Researcher: The target is a HEAT repeat domain-containing protein from Chloroflexota, possibly just one domain, and the binder is a nanobody.

Target sequence: MMTDNVNKLEYLLKQLNHVITSMRYSAARALGEYGDPAAIEPLLQTLKNDPVPAVRDAARIALLELGVDPTFAD

Starting nanobody: QVQLVESGGGLVQPGGSLRLSCAASGSTDGIKSMGWYRQAPGEQRESVASMTRSGVILYADSVKGRFTISRDNAKNTVALQMNSLKPEDTAVYYCHAIARLGGRQSEYWGQGTQVTVSS

Modelled complex:
């Protein structure tokens, strides 16, 4: 488990690339809630490229929580 | 709770420049991003440029290199410098904001300002 705030962001960003779908979904949602703008570019890549619609939707929600219009991923 | 007022539209020749400005008022502490959209007659509204509170800037591909978004945090304003204008840039330009107020996130829009690029 993450032990401080610096490690939490890095952990969540790594989990966006997890082989397990539910882990990518949970990471995307947690990144939006965490609120660090470093997640914006990785989340845009997830929205554009993840094969699973539910994970793409999670990235869209997270981006909106970070103040980003998802249409910029087009 | 957030009001957006645009200014700076007008008529210019191709290759010309315009600077749009948008002032936000009301409950501005909750604003997460401000930006610009445009809509030409008969077309869908499209994103042009956006800047988040943290300073992340995004542009539509069609305007990269020609348009620059900037902000003045002291005045809660965002500006769009539009250079090398083309007839295809003709549209109503809308200021847009995403804000969280009282735990609820909403979008806010200005009334729009006309930009016409005509030879």
């Amino acid at each position: 488990m993450m032990t401080d705030n610096v490690n939490k962001l890095e952990y969540l960003l790594k989990q966006l690339n997890h082989v397990i779908t539910s882990m990518r979904y949970s990471a995307a949602r947690a990144l939006g809630e965490y609120g660090d703008p470093a997640a914006i570019e990785p989340l845009l890549q997830t929205l554009k490229n993840d094969p699973v619609p539910a994970v793409r939707d999670a990235a869209r929600i997270a981006l909106l929580e970070l103040g980003v219009d998802p249409t910029f991923a087009d | 709770q957030v009001q957006l007022v645009e200014s700076g539209g007008g008529l210019v020749q191709p290759g010309g420049s315009l600077r749009l400005s948008c002032a936000a008022s009301g409950s501005t502490d909750g604003i997460k991003s401000m930006g610009w959209y445009r809509q030409a007659p008969g077309e869908q509204r499209e994103s042009v440029a956006s800047m988040t509170r943290s300073g992340v800037i995004l542009y539509a591909d069609s305007v990269k290199g020609r348009f620059t978004i900037s902000r003045d945090n002291a005045k809660n304003t965002v500006a769009l410098q539009m250079n090398s204008l083309k007839p295809e840039d003709t549209a109503v330009y809308y200021c847009h904001a995403i804000a969280r107020l009282g735990g609820r996130q909403s979008e806010y829009w200005g009334q729009g300002t006309q930009v016409t690029v005509s030879s």

Where is the site?

Modeller: It spans the target's helical residues P37, I40, R60, I61 and L64 to L66, plus the loop from G67 to F72. Numbering is sequential along each chain, without an antibody scheme. All structures and binding outcomes here are computed, not measured.

Researcher: Take R100Y in the binder's CDR3, where arginine makes no lasting target contact. Is the prediction better, worse or a tie?

Modeller: Worse. The variant has no reliable pose, so contacts cannot explain why. The starting design remains the incumbent, our best so far.

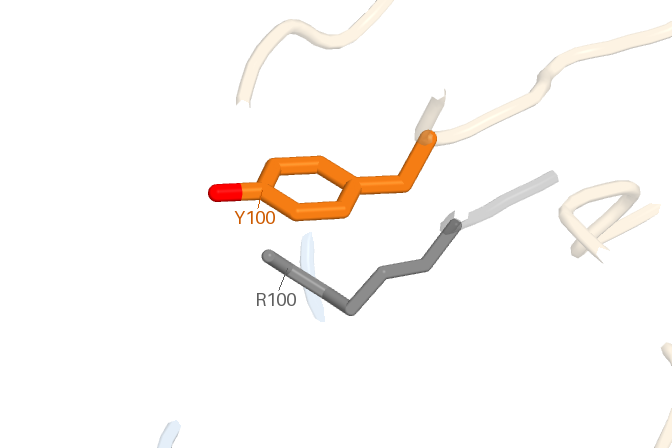
R100Y, with no target residue near enough to draw; close-ups show old side chains gray, new ones orange and target residues blue. In every panel, a dashed line is a polar contact in that particular model; the text counts only contacts that most of the models share.

Researcher: Binder S33, in CDR1, hydrogen-bonds to the target's G67 backbone. What is the predicted consequence of S33K?

Modeller: A steep decline, with no dependable pose. Lysine may be too long to fit against that backbone.

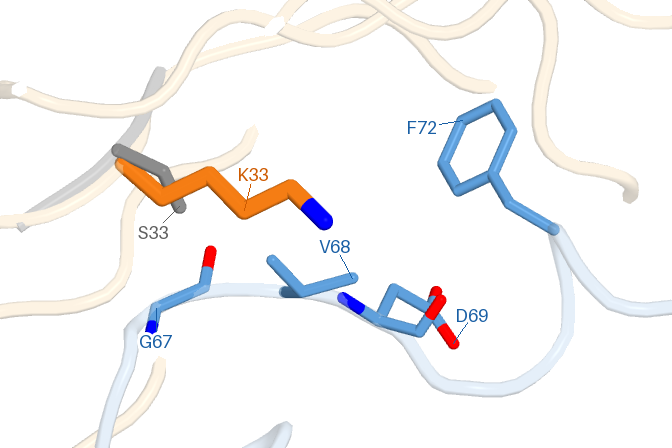
S33K overlaid on the earlier pose, beside target G67, V68, D69 and F72.

Researcher: Next come T52I and Q105E. In CDR2, T52 grazes target I40 and L66 to V68; in CDR3, Q105 hydrogen-bonds to the target's L64 backbone. Do they strengthen or weaken modelled binding?

Modeller: They strengthen it, and both carry forward. I52 rests on target V68, E105 lies against L64 and E65, and binder I98 gains V68 and D69. Binder S47 trades its hydrogen bond with target T71 for one to the F72 backbone. Better hydrophobic contact may help, but neither swap is isolated.

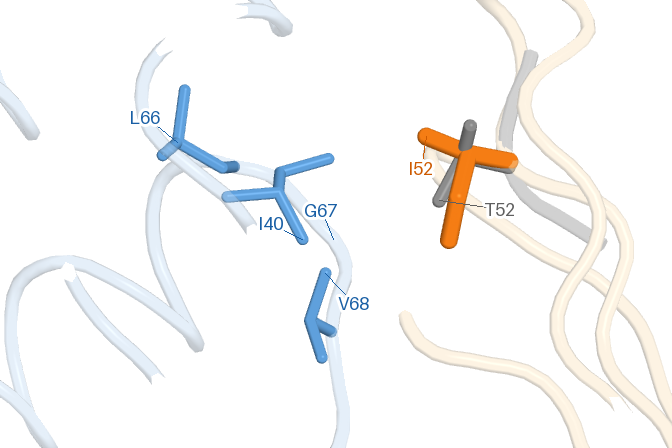
T52I with target I40, L66, G67 and V68.

Researcher: What about I98L with E107H, both in CDR3? I98 touches target G67, V68 and D69, while E107 sits near the like-charged D69.

Modeller: Predicted better, making this the incumbent. L98 covers target L64, G67 and V68, and H107 lies against D69. Binder H96 gains a hydrogen bond to D69, and binder K32 one to the L64 backbone. Relief of charge repulsion is plausible, though the swaps share the credit.

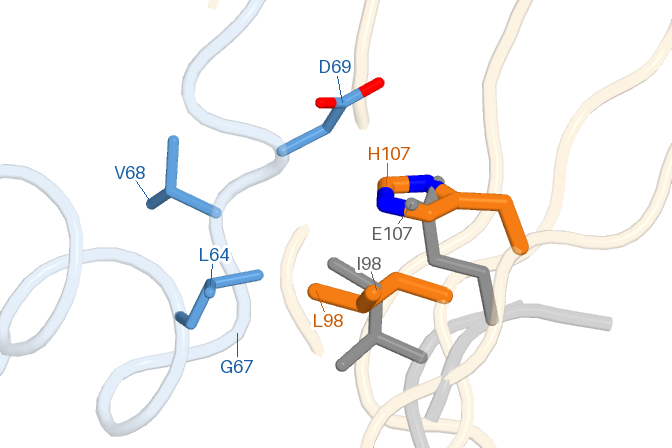
I98L and E107H with target L64, G67, V68 and D69.

Researcher: I52 now contacts target I40, G67 and V68, while binder A99 has no regular partner. What follows from I52T with A99V?

Modeller: A large predicted decline, without a trustworthy pose. Threonine may give up hydrophobic contact, or branched valine may disturb CDR3.

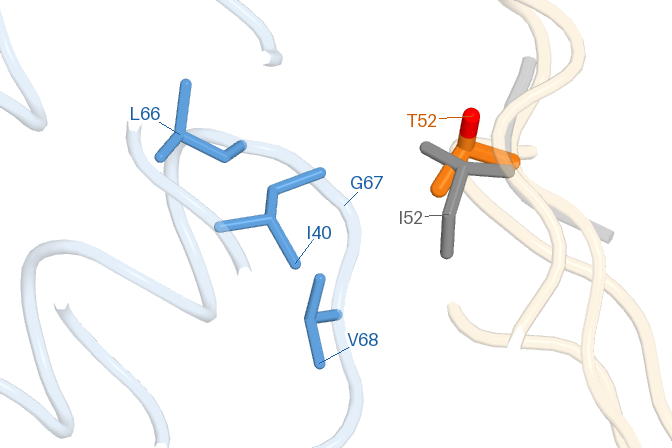
I52T overlaid on the earlier pose, beside target I40, L66, G67 and V68.

Researcher: How do S33R and Y59E affect the association? S33 bonds to the target's G67 backbone, and Y59 in CDR2 brushes target F72.

Modeller: They are expected to weaken it greatly, and no convincing pose emerges. Arginine may crowd the loop as lysine might, although Y59E could contribute.

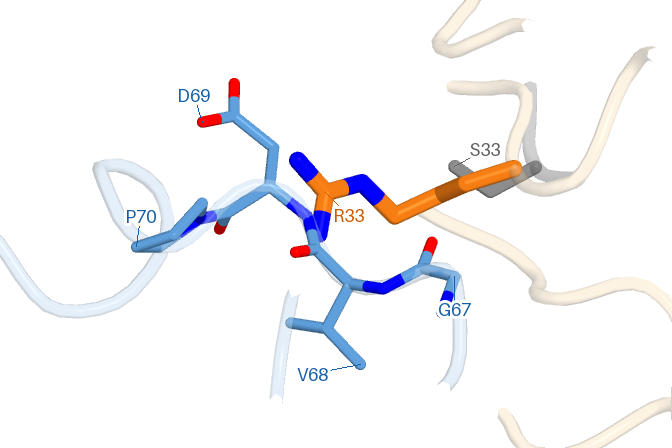
S33R overlaid on the earlier pose, beside target G67, V68, D69 and P70.

Researcher: S50 in CDR2 lies against target F72. How would you tag S50V?

Modeller: Far worse, by prediction. Valine still meets F72, but binder S54 loses target P37, V56 loses I40, and H96 loses its bond to D69. The extra bulk probably shifts the binder.

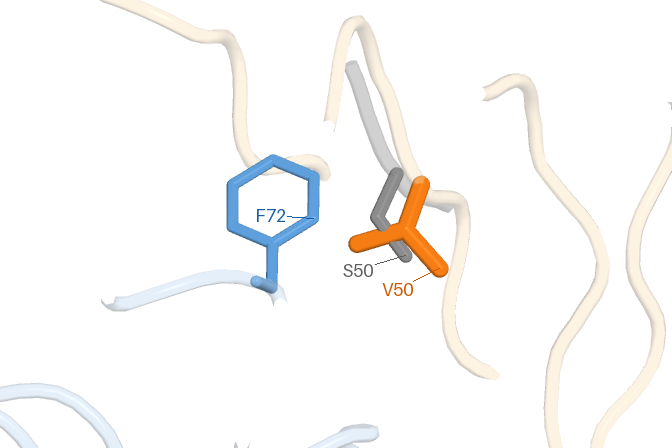
S50V with target F72.

Researcher: And the consequence of S33G, at the serine bonded to the target's G67 backbone?

Modeller: A predicted decline. Glycine only skims G67, and binder K32 stops resting on it. Binder V56 moves from target I40 to P37, which S54 loses. Removing the hydroxyl probably costs an anchor.

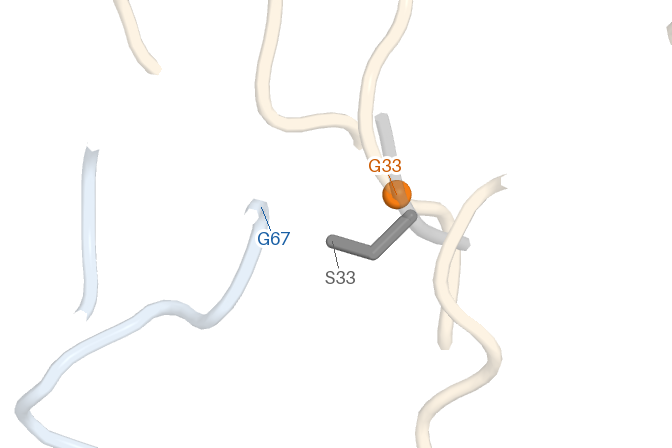
S33G with target G67.

Researcher: Consider K32M with L58M. K32 in CDR1 bonds to the target's L64 and E65 backbones and touches G67; L58 in CDR2 contacts target L44 and F72. Stronger or weaker?

Modeller: Weaker in the model. M32 touches E65 and G67 without hydrogen bonds, while M58 meets V68 and F72. Methionine cannot replace lysine's amino group, a likely cost, though either swap could be responsible.

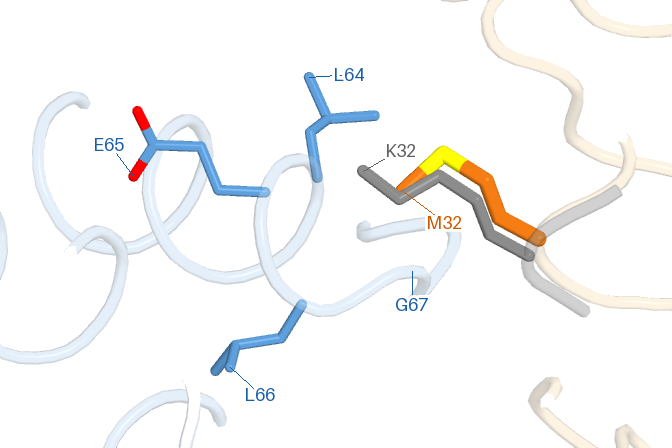
K32M with target L64, E65, L66 and G67.

Researcher: Now A99T with H107E. A99 has no persistent contact, and H107 rests on target D69. Better, worse or a tie?

Modeller: Predicted far worse. T99 finds no partner, E107 puts negative charge back beside D69, and binder K32 loses its L64 bond. Repulsion fits, but both designs that put a branched residue at 99 fare badly, so that may matter too.

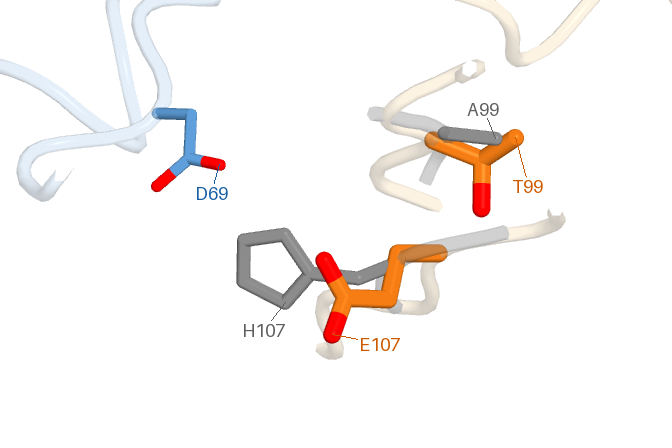
H107E and A99T with target D69.

Researcher: S33T keeps a hydroxyl where serine bonds to the target's G67 backbone. What is the effect?

Modeller: A sharp predicted decline, with no credible pose. Even an added methyl seems too much. Taken with lysine, arginine and glycine, this suggests a tight space that needs serine's small hydrogen-bond donor.

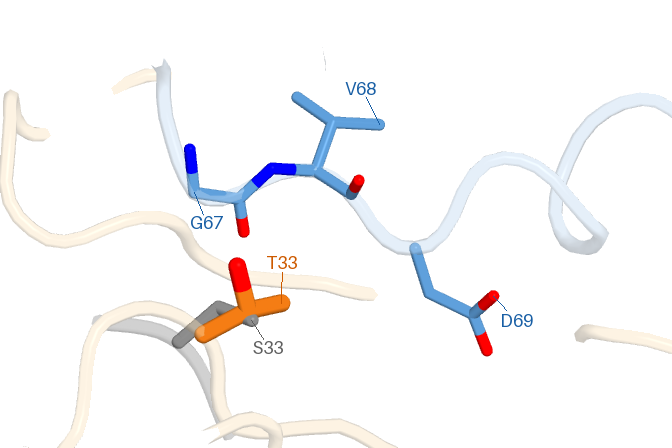
S33T overlaid on the earlier pose, beside target G67, V68 and D69.

Researcher: Y59 only grazes target F72. Does Y59M strengthen or weaken the association?

Modeller: Neither appreciably, in the prediction, so the incumbent stays. Methionine also just brushes F72, suggesting a peripheral position. The K32 bond to target L64 and the H96 bond to D69 disappear without evident cost.

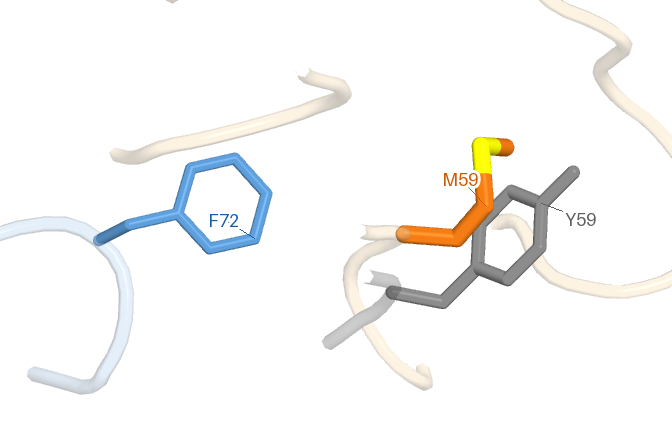
Y59M with target F72.

Researcher: L58 touches target L44 and F72. Where does L58I land?

Modeller: It is computed to be far worse. Isoleucine meets V68 and F72, and binder Y37 gains a bond to target T71, but S47 loses its bond to the F72 backbone and H96 its bond to D69. Branching nearer the backbone may change how the target loop sits.

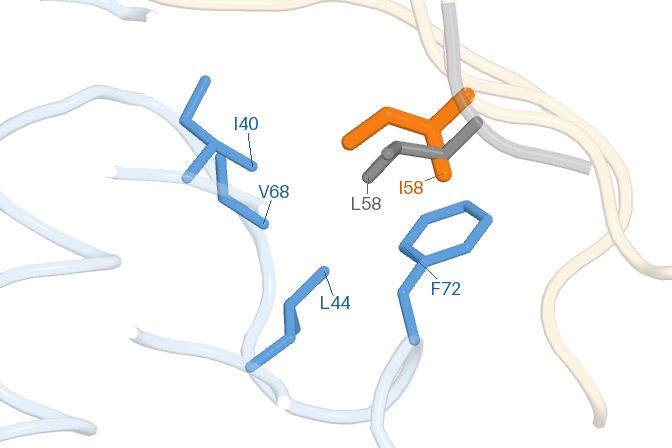
L58I with target I40, L44, V68 and F72.

Researcher: What comes of V56M with L98Y? V56 in CDR2 contacts target I40, and L98 covers L64, G67 and V68.

Modeller: A large predicted decline, leaving the pose uncertain. Both replacements are bigger, so crowding at either position is possible.

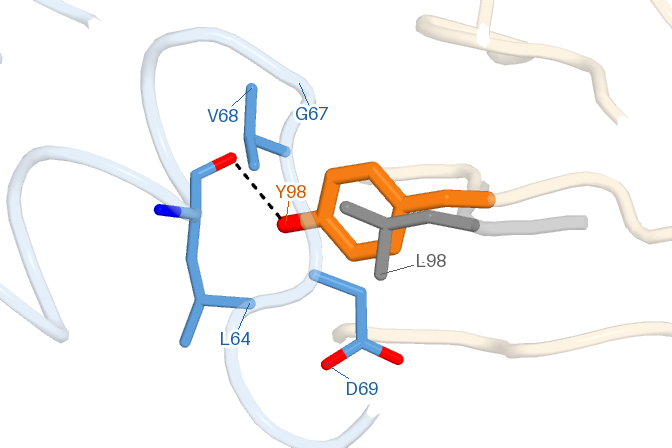
L98Y overlaid near target L64, G67, V68 and D69.

Researcher: R100 has no lasting contact in the incumbent either. Does R100Y strengthen or weaken this design?

Modeller: It strengthens predicted binding and becomes the incumbent. Y100 lies on target L64 and E65, and binder E105 forms a salt bridge with target R60. V56 gains target P37 as S54 loses it, while I52 leaves V68 and K32 loses its L64 bond. This swap hurt the starting design, so the intervening changes presumably position CDR3 to use the ring.

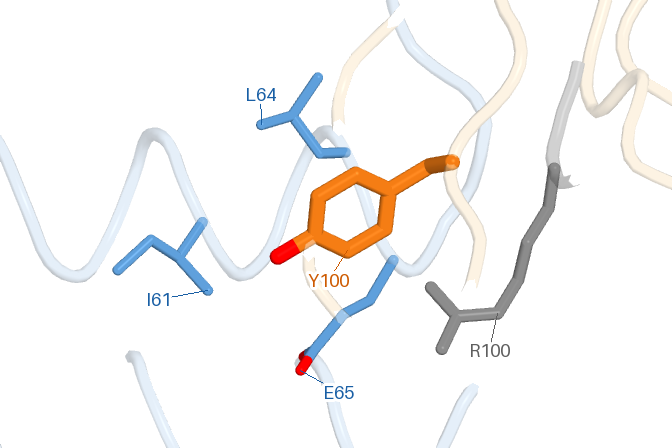
R100Y with target I61, L64 and E65.

Researcher: How about M34R in CDR1 with R104I in CDR3? Neither old residue keeps a target contact.

Modeller: Roughly a tie in the prediction, and neither is kept. The replacements also stay off the target, which probably explains it.

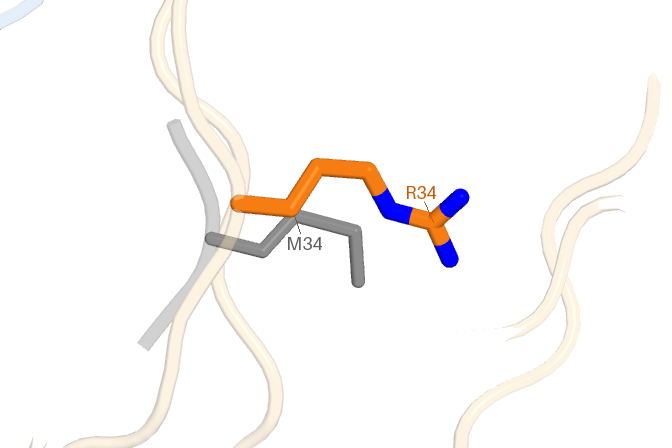
M34R, with no target residue near enough to draw.

Researcher: Which design is best overall?

Modeller: The one carrying T52I, I98L, R100Y, Q105E and E107H. It is predicted to bind far better than the start, with a confidently modelled interface.

Final sequence: QVQLVESGGGLVQPGGSLRLSCAASGSTDGIKSMGWYRQAPGEQRESVASMIRSGVILYADSVKGRFTISRDNAKNTVALQMNSLKPEDTAVYYCHALAYLGGRESHYWGQGTQVTVSS

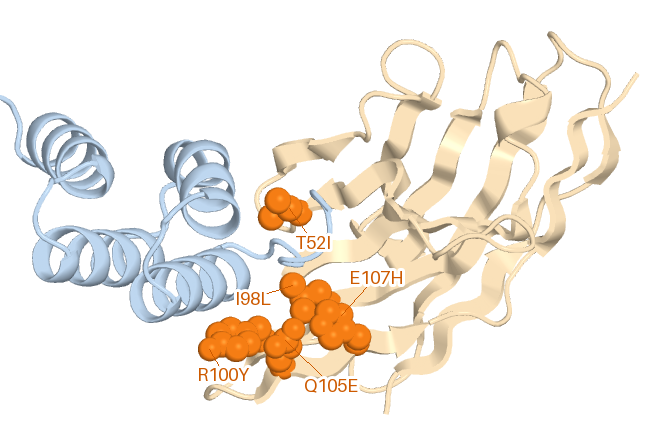
The final complex, with the target pale blue, the binder pale orange and side chains changed from the start as orange spheres.

Researcher: What does this target want from a binder?

Modeller: The predictions favor a close fit to its G67 to F72 loop and the preceding helix. Binder S33 and K32 supply hydrogen bonds to the target's G67 and E65 backbones. Around target F72, the favored residues are small serine at binder position 50 and leucine at 58, with framework S47 bonding to the backbone.

Moderately sized hydrophobic side chains, I52, V56 and L98, cover target P37, L64, G67 and V68 between them. Tyrosine at 100 adds contact with L64 and E65, but helps only after the other swaps, and acidic E105 then pairs with target R60. Target D69 takes hydrogen bonds from binder Y37 and H96.

The predictions argue against replacing S33, or putting valine at 50 or isoleucine at 58. Less certainly, because those swaps come in pairs, they disfavor an acid at 107 near D69, branching at 99, losing lysine at 32, and extra bulk at 56 or 98.